The target is a pentatricopeptide repeat-containing protein from Mesangiospermae.

Target sequence: MGFLWEDDGCRCSPNTQPCMFLIKLFKRNEKVEMALQLWNDMVEKGFGSYILVSDVLFDLLCDMGKLVEAEKCFLQMVEKGQKPSNVSFRRIKVLMELAKKHDAIQNLSEKMAIFGSSIRAPESMDEKECSNSAS

Starting minibinder sequence: QNDDDDDDDDDDEESAQYIKFSDELLDLIDELLEKGVSAKEAKRVLLERYQRWADENGGDEYYDHIRDIFRLIFRYIPELFQ

The predicted pose of the binder on its target:
Amino acid sequence: MGFLWEDDGCRCSPNTQPCMFLIKLFKRNEKVEMALQLWNDMVEKGFGSYILVSDVLFDLLCDMGKLVEAEKCFLQMVEKGQKPSNVSFRRIKVLMELAKKHDAIQNLSEKMAIFGSSIRAPESMDEKECSNSAS
Amino acid sequence: QNDDDDDDDDDDEESAQYIKFSDELLDLIDELLEKGVSAKEAKRVLLERYQRWADENGGDEYYDHIRDIFRLIFRYIPELFQ
Repeated sequence: MGFLWEDDGCRCSPNTQPCMFLIKLFKRNEKVEMALQLWNDMVEKGFGSYILVSDVLFDLLCDMGKLVEAEKCFLQMVEKGQKPSNVSFRRIKVLMELAKKHDAIQNLSEKMAIFGSSIRAPESMDEKECSNSAS
Repeated sequence: QNDDDDDDDDDDEESAQYIKFSDELLDLIDELLEKGVSAKEAKRVLLERYQRWADENGGDEYYDHIRDIFRLIFRYIPELFQ
């Protein structure tokens, strides 16, 4: 009767839907730090659906002008081998263009291209010398 | 081939019921925040809402998702409602 609310039982990771509920709640109420706290928990525990939550998080961060935080969370996803959605990428680029952060835009763009190119056939860009750091 | 890869973006009617309840719950929490209620009062109201949902739905249909929502809400209530 009540310990359910104490948290921290030996519980498995939550499903996507409860986390989507929370991130929407935090976005509606502009609770950036709480959203980031939820996000870090999800990424660290490897919830299988934190990718969907990321769209809401990036929307919140962009709405609030949180450039540094958006970049950090984006890079966290890439580091974990998860590709951020194209929608989130575009929203972050808009924020970075507004702040004139062209270095950051280039860095994120390169990471998106490298991450996505490992399997797919190249369409228009073919910069293997550039991606090879041995030169 | 068969559609065994139910990525289940849409869980039929269960998704519709869940979406409706979650939207109502978001609206309730927004109302509590707008009224400026204490964390203790918010927890009381939200716990009562959970118990009512369980009574109306037999307690088992969406229990895992709804219970997890409330567990997470209650973890964040002190910070959210100050």

Every structure and every effect on binding described here is a computational prediction, not a measurement.

## Step 1: positions 30 and 67

The starting binder, our first parent, receives D to T at position 30 and R to Q at position 67. D30, on helix 1, forms a salt bridge with target R28 and a hydrogen bond with target N29. R67, on helix 3, has no stable target contact.

After these substitutions, the binder is predicted to hold the target more tightly, and it becomes the parent. T30 keeps the hydrogen bond and rests against R28, while Q67 stays unengaged. The salt bridge seems dispensable, though either substitution could supply the gain.

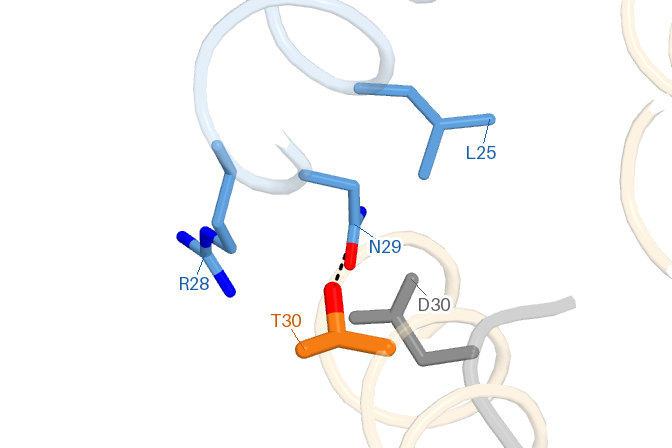
D to T at position 30 beside target L25, R28 and N29, with the old side chain gray, the new one orange and target residues blue. In every panel, a dashed line is a polar contact in that particular model; the description keeps to bonds found in a majority of the models.

## Step 2: positions 26 and 33

Helix 1 takes L to M at position 26 and L to F at position 33. L26 lies against target F21, K24, L25 and R28, and L33 against target N29.

With both applied, predicted binding is maintained, and the parent stays. M26 keeps the same partners, and F33 additionally reaches target K31. Larger hydrophobic side chains apparently add little here.

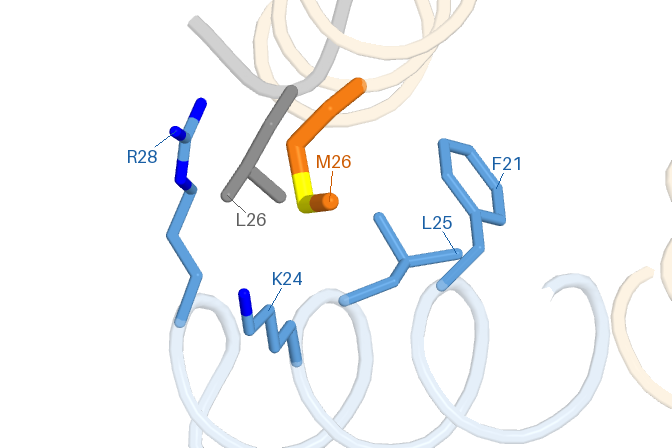
L to M at position 26, with target F21, K24, L25 and R28.

## Step 3: positions 29, 69 and 76

This step combines I to L at position 29, I to F at position 69 and Y to L at position 76. I29 touches target F21 and L25; I69, target P18 and F21; and Y76, target L22, F26 and M34.

Carrying these, the binder forms a modelled interaction that matches the parent's, so they are set aside. L29 and F69 keep their partners, while L76 trades target F26 for F3. The binder shifts, and its H65 and D68 lose contacts, suggesting a different but equivalent hydrophobic fit.

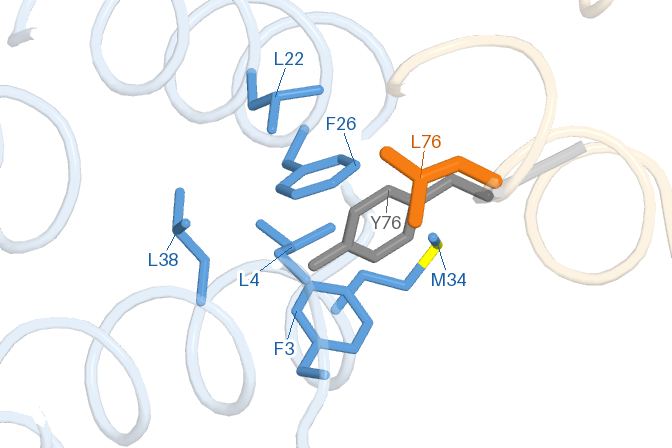
Y to L at position 76, with target F3, L22, F26 and M34.

## Step 4: positions 65 and 72

Helix 3 takes H to R at position 65 and L to I at position 72. H65 hydrogen-bonds to target N15, and L72 touches target W5, P18 and L22.

The model says the pair strengthens the interface, making this the new parent. R65 lies against target Q17, and I72 retains P18 and L22. Binder D68 and I69 lose touch with P18, so the contacts do not readily explain the gain.

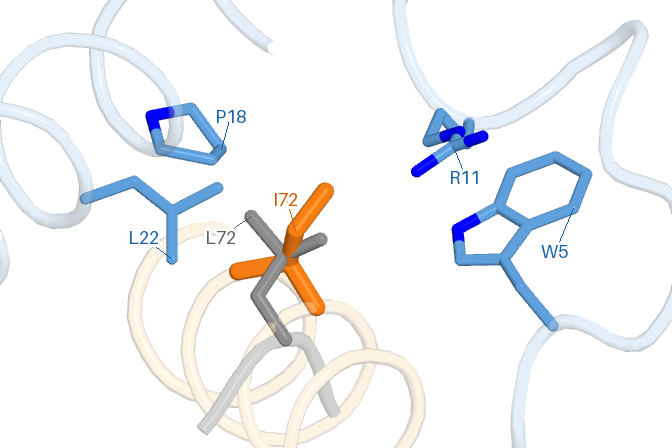
L to I at position 72, with target W5, R11, P18 and L22.

## Step 5: positions 71, 75 and 76

Next come R to M at position 71, R to W at position 75 and Y to Q at position 76. R71 grazes target L4, R75 meets the like-charged target R11, and Y76 contacts target R11, L22, F26 and M34.

After these substitutions, the binder is expected to hold on far more loosely than the parent. It shifts, and although M71 finds target W5, neither W75 nor Q76 makes lasting contact. Losing the tyrosine's broad packing is a plausible cause, but is not isolated.

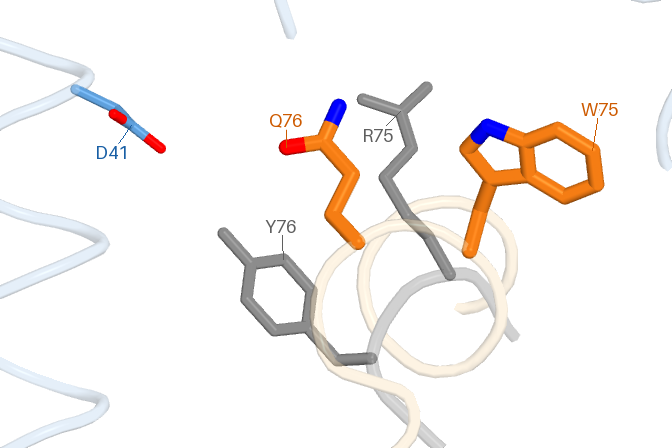
Y to Q at position 76 and R to W at position 75 near target D41, with the old binder laid onto the new pose.

## Step 6: positions 65 and 71

Two arginines become aromatic: R to W at position 65 and R to F at position 71. R65 rests on target Q17, and R71 brushes target L4.

With these applied, computed binding is reduced, and the parent stays. F71 settles against L4, but W65 only skims Q17 and the binder moves. Rigid rings may fit less easily than flexible, charged chains at one or both sites.

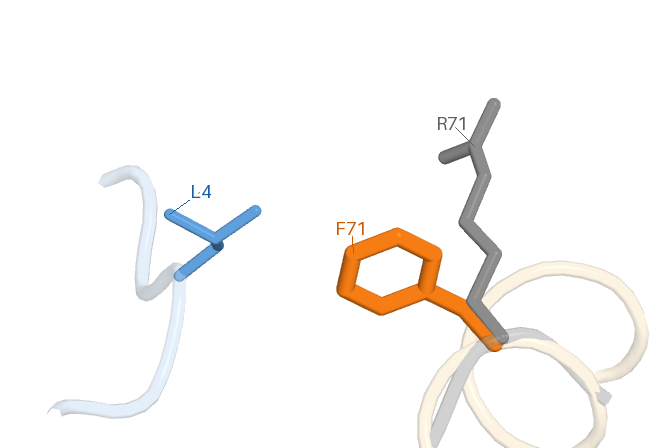
R to F at position 71 near target L4, with the old binder laid onto the new pose.

## Step 7: positions 67 and 70

The substitutions are Q to G at position 67 and F to L at position 70. Neither original residue consistently touches the target.

Carrying them, the binder forms a weaker predicted interaction than the parent. The new residues also lack target contacts, so the cause may be internal: glycine tends to destabilize helices, and a smaller residue at 70 could loosen the fold.

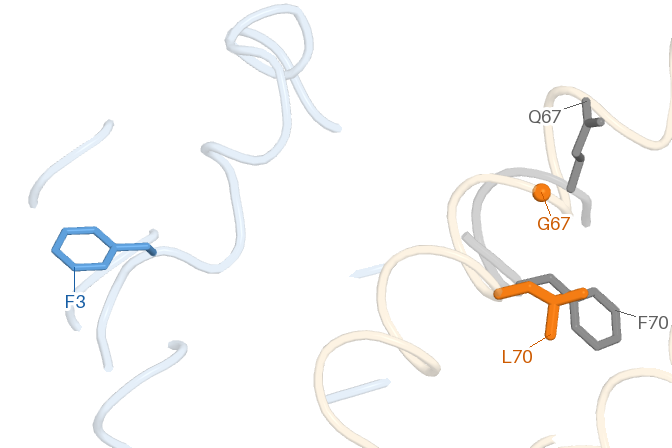
Q to G at position 67 and F to L at position 70, with target F3.

## Step 8: positions 25 and 72

Here L to P at position 25 accompanies I to S at position 72. Binder L25 touches target F21, and I72 touches target P18 and L22.

The model says this greatly weakens the interface. In a shifted pose, P25 still meets F21, while S72 keeps only L22. Proline probably distorts helix 1, and small, polar serine would cover a hydrophobic patch poorly; either could dominate.

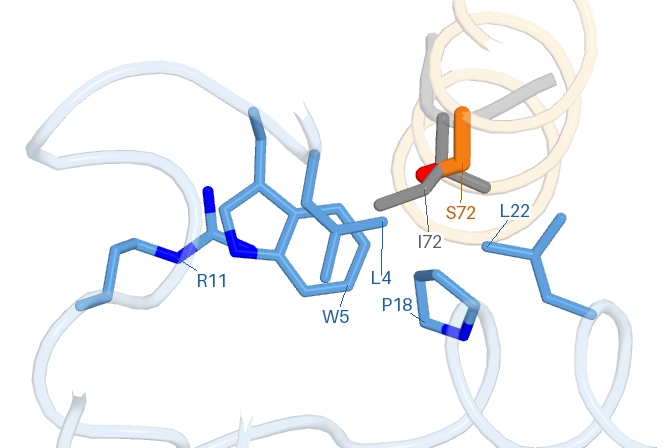
I to S at position 72, with target W5, P18 and L22.

## Step 9: positions 72 and 80

The same parent receives I to T at position 72 and L to E at position 80. I72 sits on target P18 and L22, and L80 on target F26 and M34.

After both changes, the binder's predicted grip is far looser than the parent's. T72 loses P18, E80 leaves F26 and forms a salt bridge with target K31, and binder Y76 loses F26 and M34. The new charge pair apparently cannot replace the hydrophobic packing.

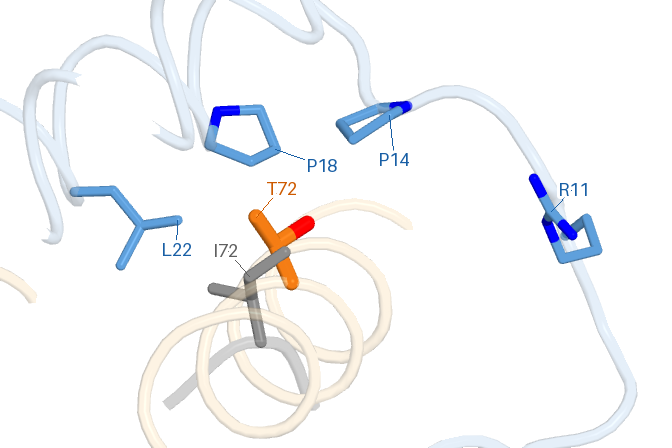
I to T at position 72, with target R11, P14, P18 and L22.

## Step 10: positions 6, 26 and 69

This step makes D to N at position 6, L to S at position 26 and I to V at position 69. D6 is an unengaged loop residue, L26 touches target F21, K24, L25 and R28, and I69 touches F21.

With all three applied, predicted binding is enhanced, and this design becomes the parent. S26 keeps F21 and hydrogen-bonds to R28, V69 reaches target P18 as well as F21, and binder D68 regains P18. Smaller side chains may let the helices seat better, though no substitution can be credited alone.

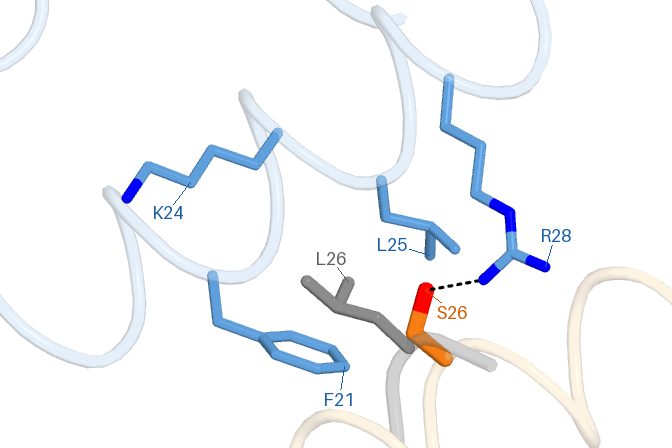
L to S at position 26, with target F21, K24, L25 and R28.

## Step 11: positions 22 and 71

Now S to A at position 22 joins R to Q at position 71. S22 touches target F21, while R71 hydrogen-bonds to the backbone of target F3 and leans on target L4.

Carrying the pair, the binder forms a weaker computed interaction, and the parent stays. A22 keeps F21, and Q71 moves its hydrogen bond to the backbone of L4. Arginine's reach or charge may matter, although this step cannot separate the substitutions.

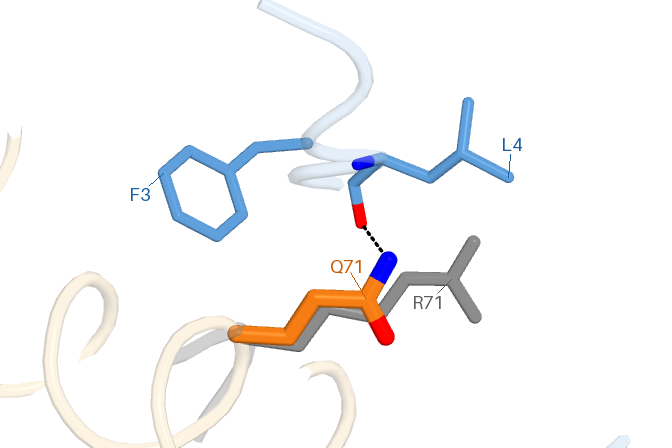
R to Q at position 71, with target F3 and L4.

## Step 12: positions 29 and 79

The binder takes I to V at position 29 and E to K at position 79. I29 contacts target F21 and L25, and E79 contacts target M34.

The model says these weaken the interface, so neither is kept. V29 loses F21, K79 retains M34, and binder R75 parts from target F47. Small losses may be adding up, with no clear single cause.

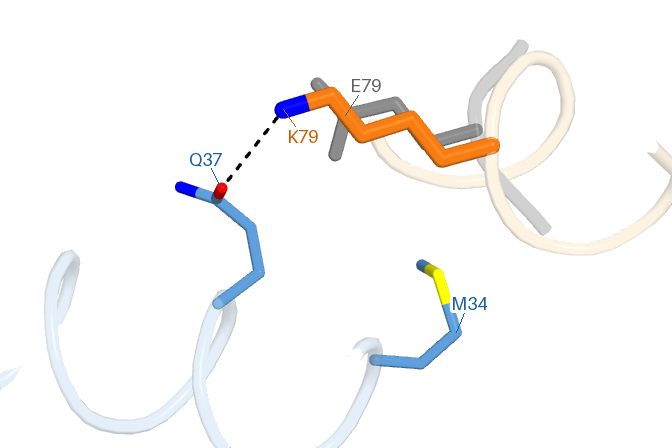
E to K at position 79, with target M34 and Q37.

## Step 13: positions 33 and 74

Next are L to I at position 33 and F to L at position 74. L33 lies along target N29 and K31, and F74 against target W5.

After these substitutions, the binder is predicted to hold on more loosely than the parent. I33 no longer reaches K31, and L74 hardly meets W5. Both the altered branching and the lost aromatic pairing could contribute.

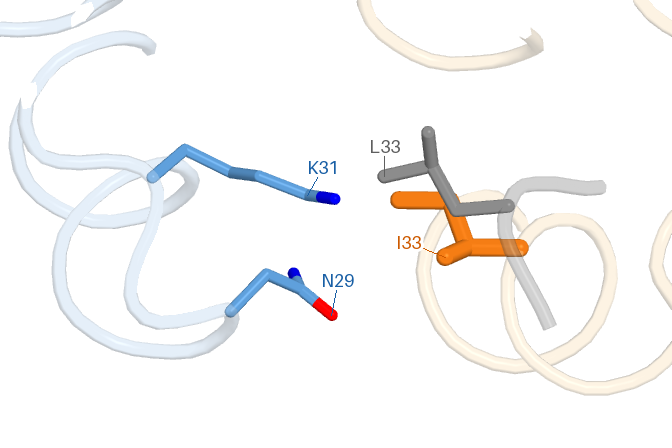
L to I at position 33, with target N29 and K31.

## Step 14: positions 7, 29 and 68

This step combines D to S at position 7, I to V at position 29 and D to A at position 68. Loop residue D7 has no regular partner, I29 touches target F21 and L25, and D68 touches target P18.

With these applied, modelled binding is sharply reduced. S7 stays unengaged, V29 loses F21 and A68 loses P18. Binder T30, L33 and R65 also shed contacts, which a new salt bridge from binder R75 to target D41 seemingly cannot offset.

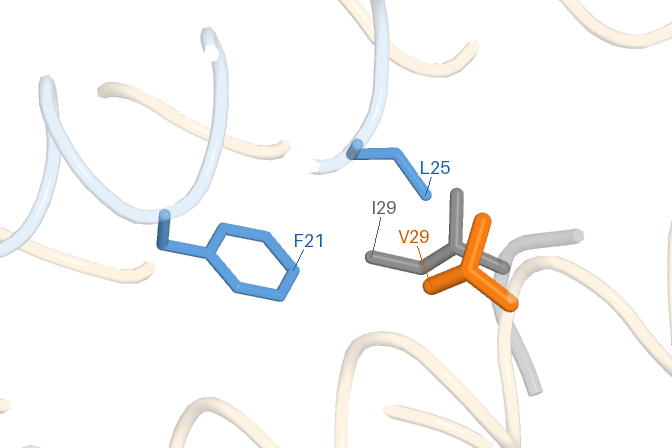
I to V at position 29, with target F21 and L25.

## Step 15: positions 22 and 79

Two earlier substitutions are paired: S to A at position 22 and E to K at position 79. S22 touches target F21, and E79 target M34.

Carrying both, the binder forms a predicted interaction on a par with that of the parent, which stays. Both contacts survive. This tolerance points to position 71 as the likelier source of the loss in step 11.

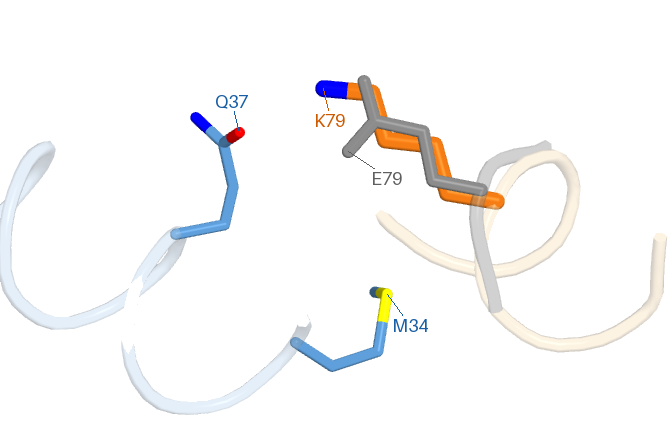
E to K at position 79, with target M34 and Q37.

## Step 16: positions 65 and 80

Helix 3 takes R to L at position 65 and L to S at position 80. R65 touches target Q17, and L80 touches target F26, K31 and M34.

The model says the pair severely weakens the interface. L65 keeps Q17 and adds target P18, which binder D68 loses, while S80 makes only a backbone hydrogen bond to K31. As in step 9, a polar residue at 80 probably sacrifices useful packing, though position 65 may share the blame.

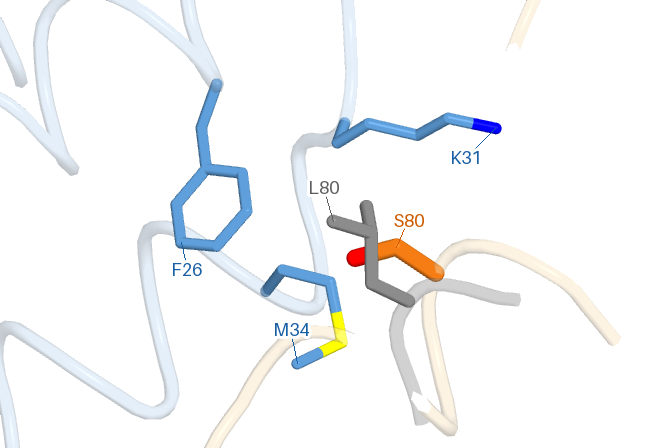
L to S at position 80, with target F26, K31 and M34.

## Step 17: positions 12 and 29

Here D to A at position 12 accompanies I to V at position 29. Loop residue D12 makes no lasting contact, and I29 touches target F21 and L25.

After these changes, the binder is expected to hold on about as tightly as the parent, which is retained. V29 again loses F21, while binder Y76 gains target F26. Valine thus seems tolerable, suggesting that step 12 reflects a combined effect and that step 14 owes more to losing D68.

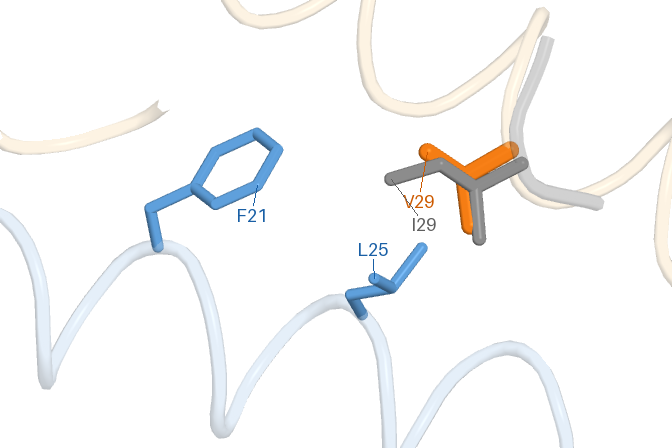
I to V at position 29, with target F21 and L25.

## The resulting design

The best design is the parent from step 10, with far stronger predicted binding than the start and a confidently modelled interface. It carries T30 and Q67 from step 1, R65 and I72 from step 4, and N6, S26 and V69 from step 10.

Final sequence: QNDDDNDDDDDDEESAQYIKFSDELSDLITELLEKGVSAKEAKRVLLERYQRWADENGGDEYYDRIQDVFRIIFRYIPELFQ

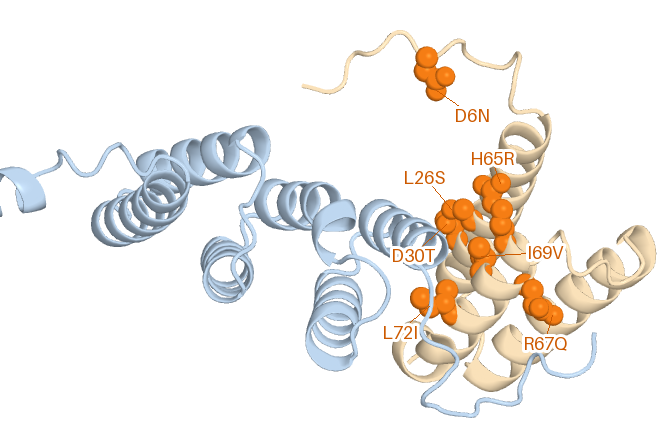
The final complex, with the target pale blue, the binder pale orange and side chains that differ from the start as orange spheres.

The predictions favor hydrophobic cover for target P18, F21, L22, F26 and M34, supplied by binder L25, I29, V69, I72, I73, Y76 and L80. Positions 72 and 80 appear to need aliphatic side chains, and 76 a sizeable nonpolar surface. An aromatic residue at 74 suits target W5, and leucine at 33 reaches target K31.

Around that patch, the favored residues are polar: small S26 and T30 hydrogen-bonding to target R28, R65 beside target Q17, D68 against target P18, and R71 reaching the backbone of target F3.

Since the substitutions come in groups, these preferences remain inferences. The predictions argue against polar replacements at 72, 76 and 80, against proline or glycine within the helices, and against giving up hydrophobic packing to gain a salt bridge.